# Shaping a nanobody against a DUF5615 protein

The target is a DUF5615 domain-containing protein from the Terrabacteria group.

Target sequence: MRLLLDEHFSTAIAEQLRKRGHDVIAAAALAELRHRDDAEVLVWATAQRRVVVTEDAADYLVLHEQYLSRGLRHRGIVLTSARRFPRSRAGIGRLVRALDGLLKSRPADDSLVADVLWL

Starting nanobody, numbered sequentially rather than by an antibody scheme: QVQLVESVGGLVQPGDSLRLSCAASGPTDRILLTAWFRQVPGKEREFVSHILLDGSPKYADSVEGRFTISRDSAKRTVYLQMNTLAPEDTAAYYCAAANSVRGIWYSEDRMDSWGQGTLVTVSS

In silico complex, binder last:
Amino acid sequence: MRLLLDEHFSTAIAEQLRKRGHDVIAAAALAELRHRDDAEVLVWATAQRRVVVTEDAADYLVLHEQYLSRGLRHRGIVLTSARRFPRSRAGIGRLVRALDGLLKSRPADDSLVADVLWL
Amino acid sequence: QVQLVESVGGLVQPGDSLRLSCAASGPTDRILLTAWFRQVPGKEREFVSHILLDGSPKYADSVEGRFTISRDSAKRTVYLQMNTLAPEDTAAYYCAAANSVRGIWYSEDRMDSWGQGTLVTVSS
Repeated sequence: MRLLLDEHFSTAIAEQLRKRGHDVIAAAALAELRHRDDAEVLVWATAQRRVVVTEDAADYLVLHEQYLSRGLRHRGIVLTSARRFPRSRAGIGRLVRALDGLLKSRPADDSLVADVLWL
Repeated sequence: QVQLVESVGGLVQPGDSLRLSCAASGPTDRILLTAWFRQVPGKEREFVSHILLDGSPKYADSVEGRFTISRDSAKRTVYLQMNTLAPEDTAAYYCAAANSVRGIWYSEDRMDSWGQGTLVTVSS
């Protein structure tokens, strides 16, 4: 399974997951995603066969319904919360471990197609 | 885990209105949607309405324009305002909540929590 971390996540998180052998990129590292709205990010991630990781549950849940109503299927949306994964050193470490666990438990690229779930 | 408690339903006449409530308790911070389903005895449970985390509603065709779903986040309560009730609306009404959403339509098998149900009878 391949991830795209939305623009709110540090590129260091993607780097740590790549060091663990995962295919993870951060939107913050991609010029083509700079200043894109969430709908454009979801379209791009879907074309790249990537699951989106985001803290924006409300916006992405609406995008999920809109996307599927058009007969399209995204590769999955994984929701995180700053309450569970604060932007502290400990919270970032917990996020990396949780994403590593998710990626190890769901290796197939299509594991989360058309799904929205919490990390 | 999450507990859902519906208000008492009732017996009403055709054309009447009734408001149902669904109060949530427990770990509610991960709820992505809250939905109403209904079941006529001997039939499958059917979707009535849902409300997403941002307040966006969706309705079954049979109730659109007559029913309104809403949420009071401070009270952790979702409401179903049922107007212009008809005998065909007679059913047990169930509140449900989901921590995940899958696919292009919402079915009862994707719900993580259920209320006990409340009977609404629309007499002739």

Every structure and change in binding here comes from computation, not measurement.

## CDR3 and CDR1 along the target's C-terminal strand

The starting nanobody is our first reference, and round 1 changes its Val101 to Asn. This CDR3 valine rests against the target's Leu61 and His64 and pairs backbones with target Val116. The substitution is expected to weaken binding, so valine stays. No reliable bound structure emerges, but a polar amide probably suits this partly hydrophobic spot poorly.

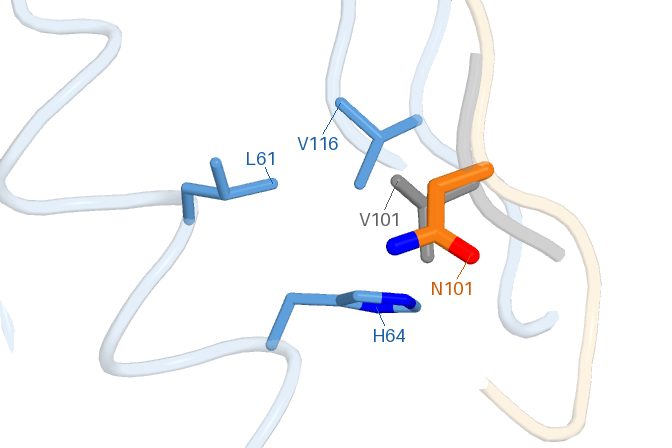
Val101 to Asn, with the old side chain gray, the new one orange, and target Leu61, His64 and Val116 blue. Each close-up shows one of several predicted models, with close polar atoms joined by dashes; a bond that most other predictions lack is treated as absent in the text.

Round 2 changes Arg30 to Asn in CDR1. The arginine lies against target Trp118, hydrogen-bonds to it through the backbone, and bonds to the backbone of target Leu119. It also sits near a like charge, target Arg84. After the substitution, predicted affinity is lower.

Asparagine keeps the Trp118 contacts, and binder Asp29 gains a salt bridge to target Arg83. However, the Leu119 bond disappears, as does one between binder His50 and target Glu65. These losses may outweigh any relief from repulsion.

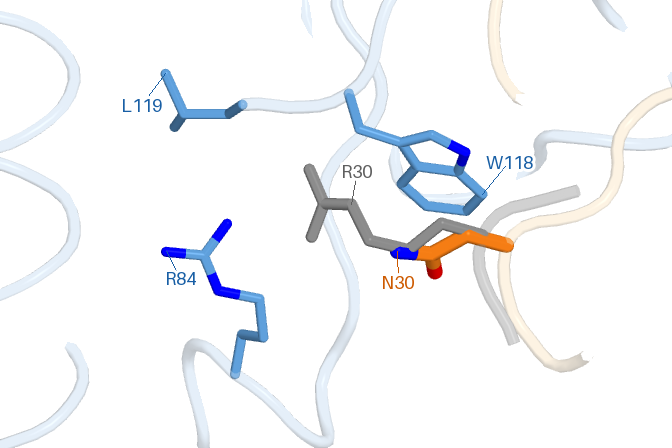
Arg30 to Asn beside target Arg84, Trp118 and Leu119.

## The three loops across strand and helix

Round 3 combines Arg30 to Met, Asp54 to Ser and Ser100 to Arg. Arg30 has the contacts just described, while Asp54 in CDR2 touches target Val62 and Ser100 in CDR3 touches target Leu117. As I read the prediction, the trio is a gain for binding, and it becomes the reference.

Met30 holds Trp118 without putting a charge near Arg84, Ser54 meets target Ala58, and the Asp29 bridge appears again. Arg100 keeps the Leu117 contact and forms a salt bridge with target Asp115, despite nearby target Arg106. Better charge matching is plausible, though this round cannot divide the credit.

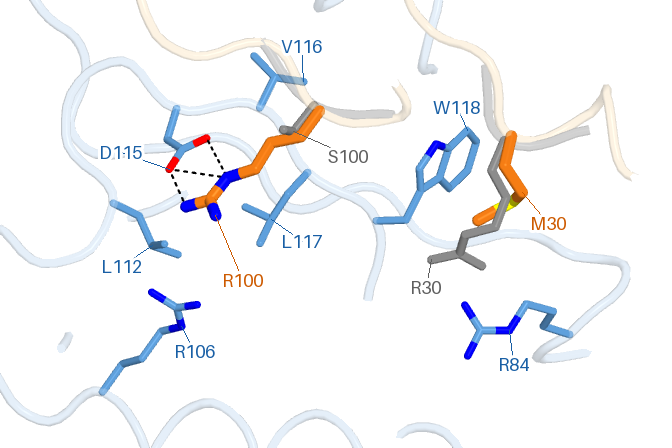
Arg30 to Met and Ser100 to Arg, with target Arg84, Arg106, Asp115, Leu117 and Trp118.

Round 4 makes Leu32 to Phe, Ser54 to Asp and Arg100 to Ser. Leu32 in CDR1 nestles among target Leu61, Leu79 and Trp118, while Ser54 touches Ala58 and Arg100 pairs with Asp115. The set is expected to weaken binding greatly, and the variant cannot be placed with confidence. Crowding by the ring and removal of the salt bridge could both contribute.

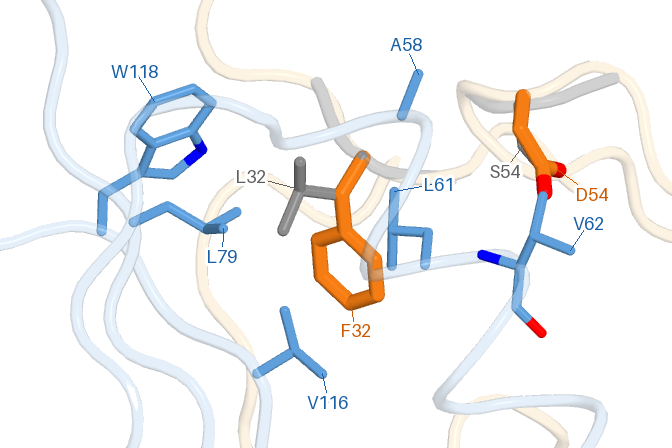
Leu32 to Phe and Ser54 to Asp, overlaid on the reference pose near target Ala58, Leu61, Leu79 and Trp118.

Round 5 tries Met30 to Leu, Leu53 to Trp and Ser54 to Thr. On the target, Met30 touches Trp118, Leu53 touches the helical Ala57 and Leu61, and Ser54 touches Ala58. After these substitutions, computed affinity is far lower. There is no dependable pose, so an oversized tryptophan against the helix is only one possible cause.

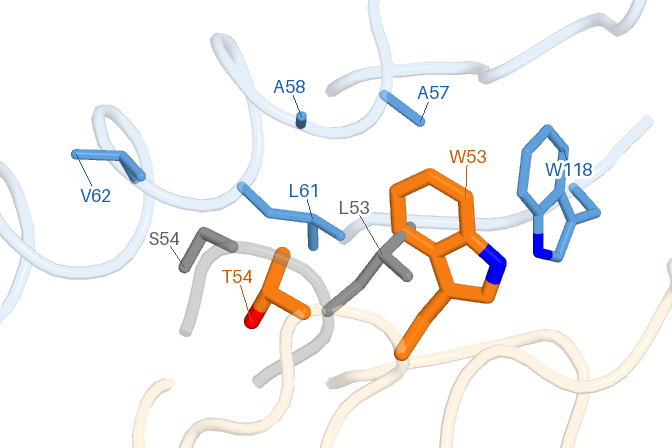
Leu53 to Trp and Ser54 to Thr, with target Ala57, Ala58, Leu61 and Val62.

## CDR3 at and away from the contact surface

Round 6 changes Tyr106 to Ser, where the tyrosine has no lasting contact with the target. I read this as a predicted gain for binding, and Ser106 joins the reference. The serine has no lasting contact either, although binder Leu32 now reaches target Val116. The contacts do not clearly explain the gain, which may be indirect.

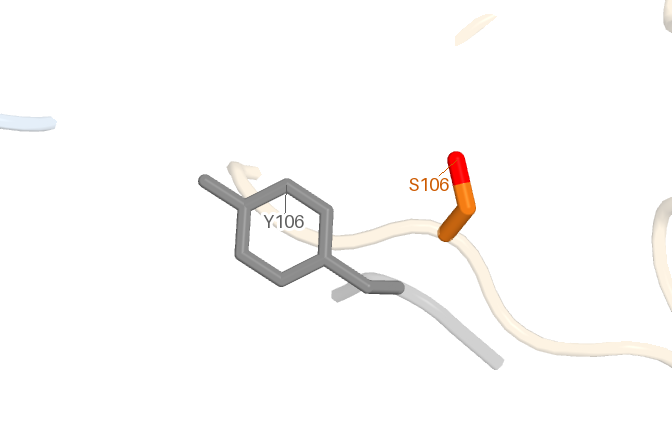
Tyr106 to Ser, with no target residue near enough to draw.

Round 7 changes Arg100 to Ser alone. The arginine lies against target Asp115 and Leu117, forming a salt bridge with the former. The substitution is expected to weaken binding sharply. Serine retains only Leu117, which suggests that reaching Asp115 is worth much more than avoiding the like charge of target Arg106.

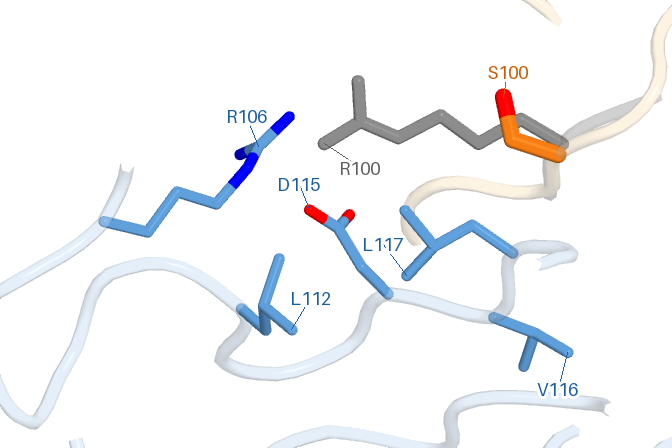
Arg100 to Ser near target Arg106, Asp115 and Leu117.

## CDR2 and the helix bearing Glu65

Round 8 changes Ser54 to Arg, where serine only grazes target Ala58, Leu61 and Val62. After the substitution, modelled affinity is lower. Arginine leans on Ala58 and Val62, and the hydrogen bond from binder Ser56 to target Glu65 gives way to one involving backbone. A long, charged side chain probably fits this nonpolar patch poorly.

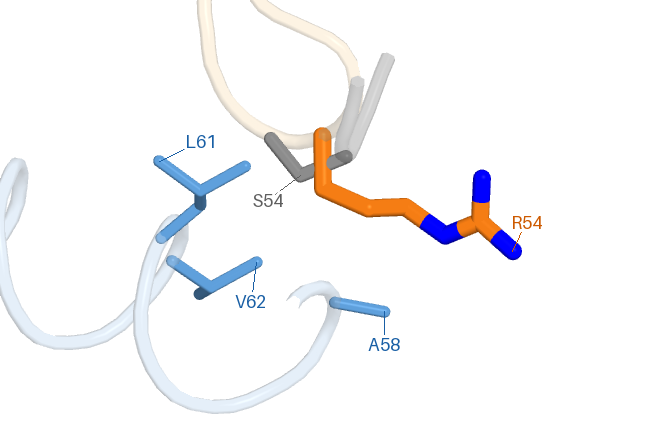
Ser54 to Arg beside target Ala58, Leu61 and Val62.

Round 9 combines Ser56 to Tyr, Pro57 to Arg and Val101 to Asn. Ser56 hydrogen-bonds to target Glu65, Pro57 brushes that glutamate, and Val101 sits on target Leu61 and His64. To my eye, the prediction is a large loss for binding. No trustworthy pose results. Asn101 is unfavorable alone in round 1 and likely contributes, but the other two remain untested separately.

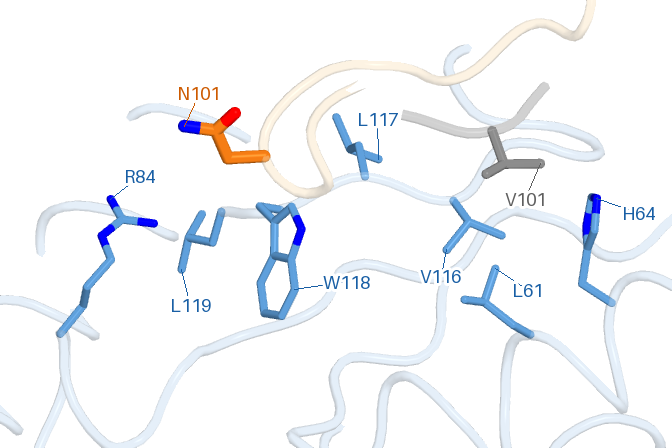
Val101 to Asn, overlaid on the reference pose near target Leu61, His64 and Val116.

Round 10 changes Lys58 to Tyr, where the lysine forms a salt bridge with target Glu65. The substitution is expected to weaken binding. Tyrosine finds no steady partner, and Glu65 trades its hydrogen bond with binder Ser56 for one with binder His50. The missing charge pair is the likely cost.

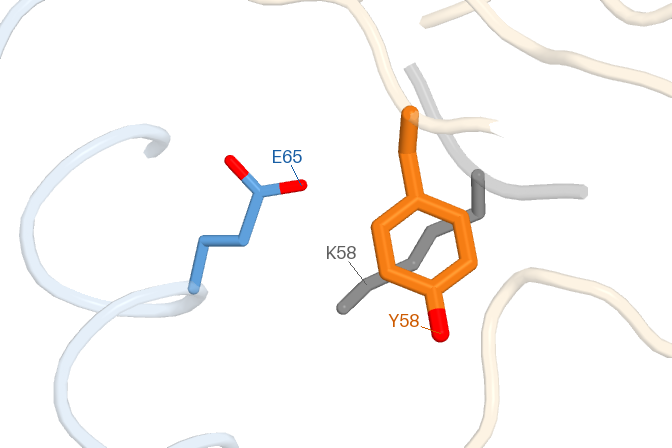
Lys58 to Tyr beside target Glu65.

## CDR1 and the patch around Trp118

Round 11 changes Leu32 to Ile. The leucine fits against target Leu79, Val116 and Trp118. After the substitution, predicted affinity is much lower, and the binding pose is uncertain. The two side chains are equal in size and similarly hydrophobic, so branching next to the backbone may be the problem.

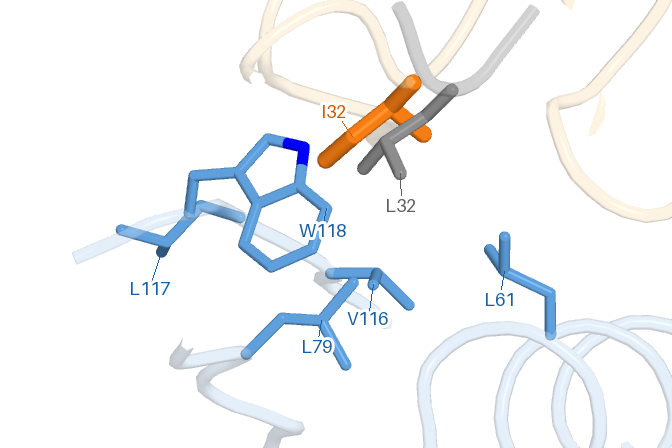
Leu32 to Ile among target Leu79, Val116 and Trp118.

Round 12 makes Met30 to Arg, Ser56 to Leu and Asn99 to Arg. On the target, Met30 holds Trp118, Ser56 bonds to Glu65, and Asn99 skims Leu117 and Trp118. As I see it, the set is a predicted loss for binding.

Arg30 keeps Trp118 but brings positive charge back beside target Arg84. Leu56 touches target Val62 and Glu65 without the hydrogen bond, and Arg99 remains peripheral. Repulsion, the lost bond or both could be responsible.

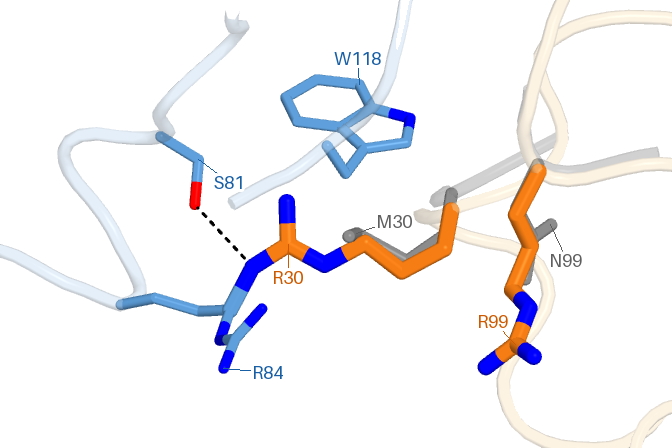
Met30 to Arg and Asn99 to Arg, with target Ser81, Arg84 and Trp118.

Round 13 changes Leu32 to Tyr, again at the contact with target Leu79, Val116 and Trp118. The substitution is expected to weaken binding severely, and it yields no convincing complex. Together with the isoleucine result, this suggests a site that favors leucine's particular shape.

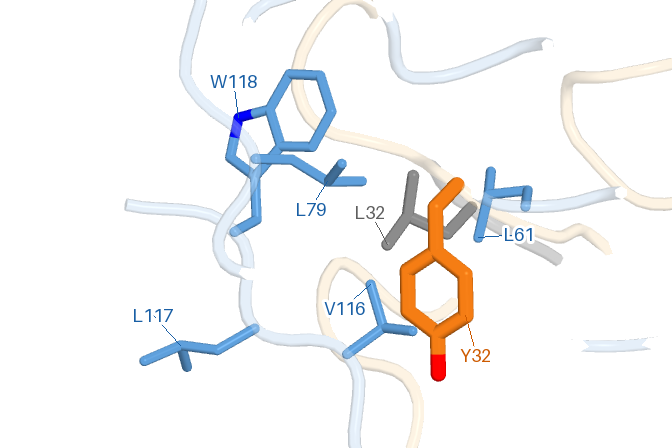
Leu32 to Tyr among target Leu79, Val116 and Trp118.

## CDR3 and CDR2 along the helix

Round 14 changes Ile104 to Leu in CDR3, where isoleucine touches target Leu68. After the substitution, computed affinity is higher, and Leu104 enters the reference. It keeps Leu68 and also lies against target Glu65. Moving the branch farther from the backbone seems to let it cover more of the helix.

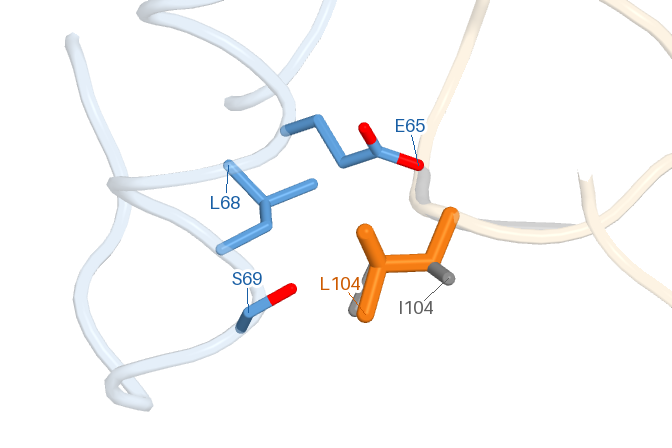
Ile104 to Leu beside target Glu65, Leu68 and Ser69.

Round 15 changes Gly103 to Leu. The glycine's backbone hydrogen-bonds to target His64 and to the backbone of target Ala114. I read the prediction as a heavy loss for binding. Both bonds vanish, leaving leucine in faint contact with those residues and target Leu68. The loop probably needs glycine's small size or flexibility to approach so closely.

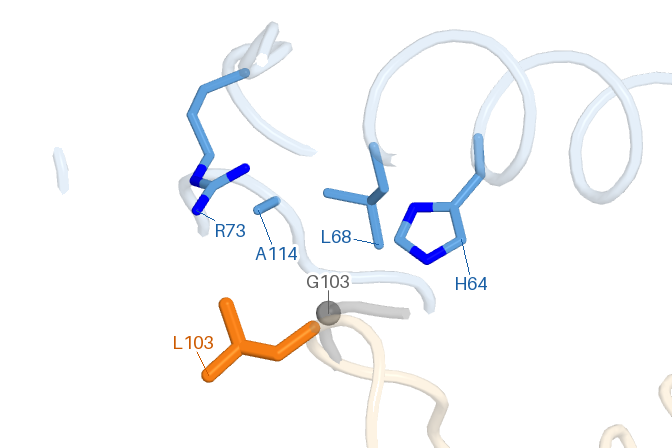
Gly103 to Leu near target His64, Leu68 and Ala114.

Round 16 changes Ser54 to Leu, where serine lightly touches target Ala58, Leu61 and Val62. The substitution is expected to weaken binding greatly. Leucine settles on Ala58 and binder Asn99 gains a backbone bond to target Trp118, but binder Val101 loses Leu61. Since arginine also fares worse here, extra bulk may shift how the nanobody sits.

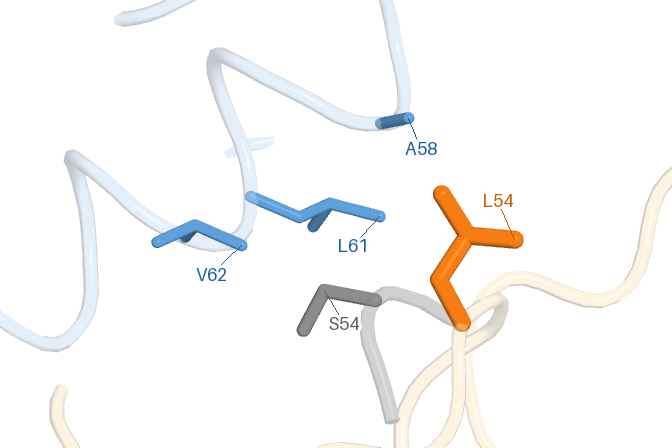
Ser54 to Leu beside target Ala58, Leu61 and Val62.

## The interface as a whole

The best design is the reference from round 14, carrying Arg30 to Met, Asp54 to Ser, Ser100 to Arg, Ile104 to Leu and Tyr106 to Ser. It is predicted to bind far better than the start, with a confidently modelled interface.

Final sequence: QVQLVESVGGLVQPGDSLRLSCAASGPTDMILLTAWFRQVPGKEREFVSHILLSGSPKYADSVEGRFTISRDSAKRTVYLQMNTLAPEDTAAYYCAAANRVRGLWSSEDRMDSWGQGTLVTVSS

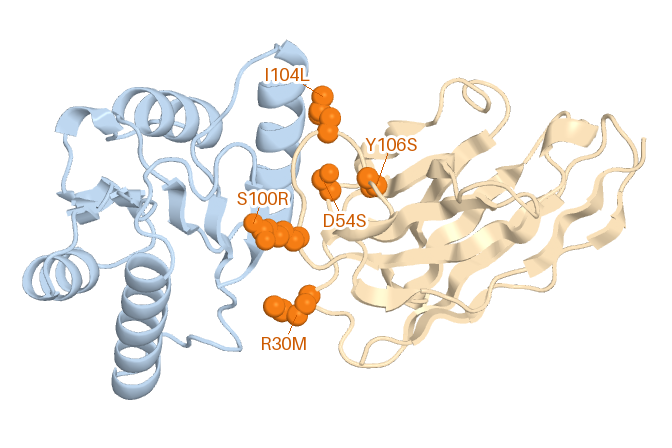
The final complex, with the target pale blue, the binder pale orange and the side chains that differ from the start as orange spheres.

The predictions favor a CDR3 that spans the target's strand and helix. Binder Arg100 and Arg102 supply positive charge for target Asp115, while hydrophobic Val101 and Leu104 cover the helix. Val101 and Gly103 anchor the loop with backbone bonds, and serine is preferred to tyrosine at position 106 for unclear reasons.

In CDR1, they favor Leu32 against target Leu79, Val116 and Trp118. The best design also has Asp29 facing target Arg83 and an uncharged Met30 on Trp118, though methionine is never tested alone. In CDR2, they favor a small residue at 54 and retaining Lys58, with Leu53 on target Leu61 and Ser56 bonding to target Glu65.

The changes to avoid, by these predictions, are isoleucine or an aromatic ring at binder position 32, bulk at 54 or 103, asparagine at 30 or 101, and removal of the positive charge at 58 or 100.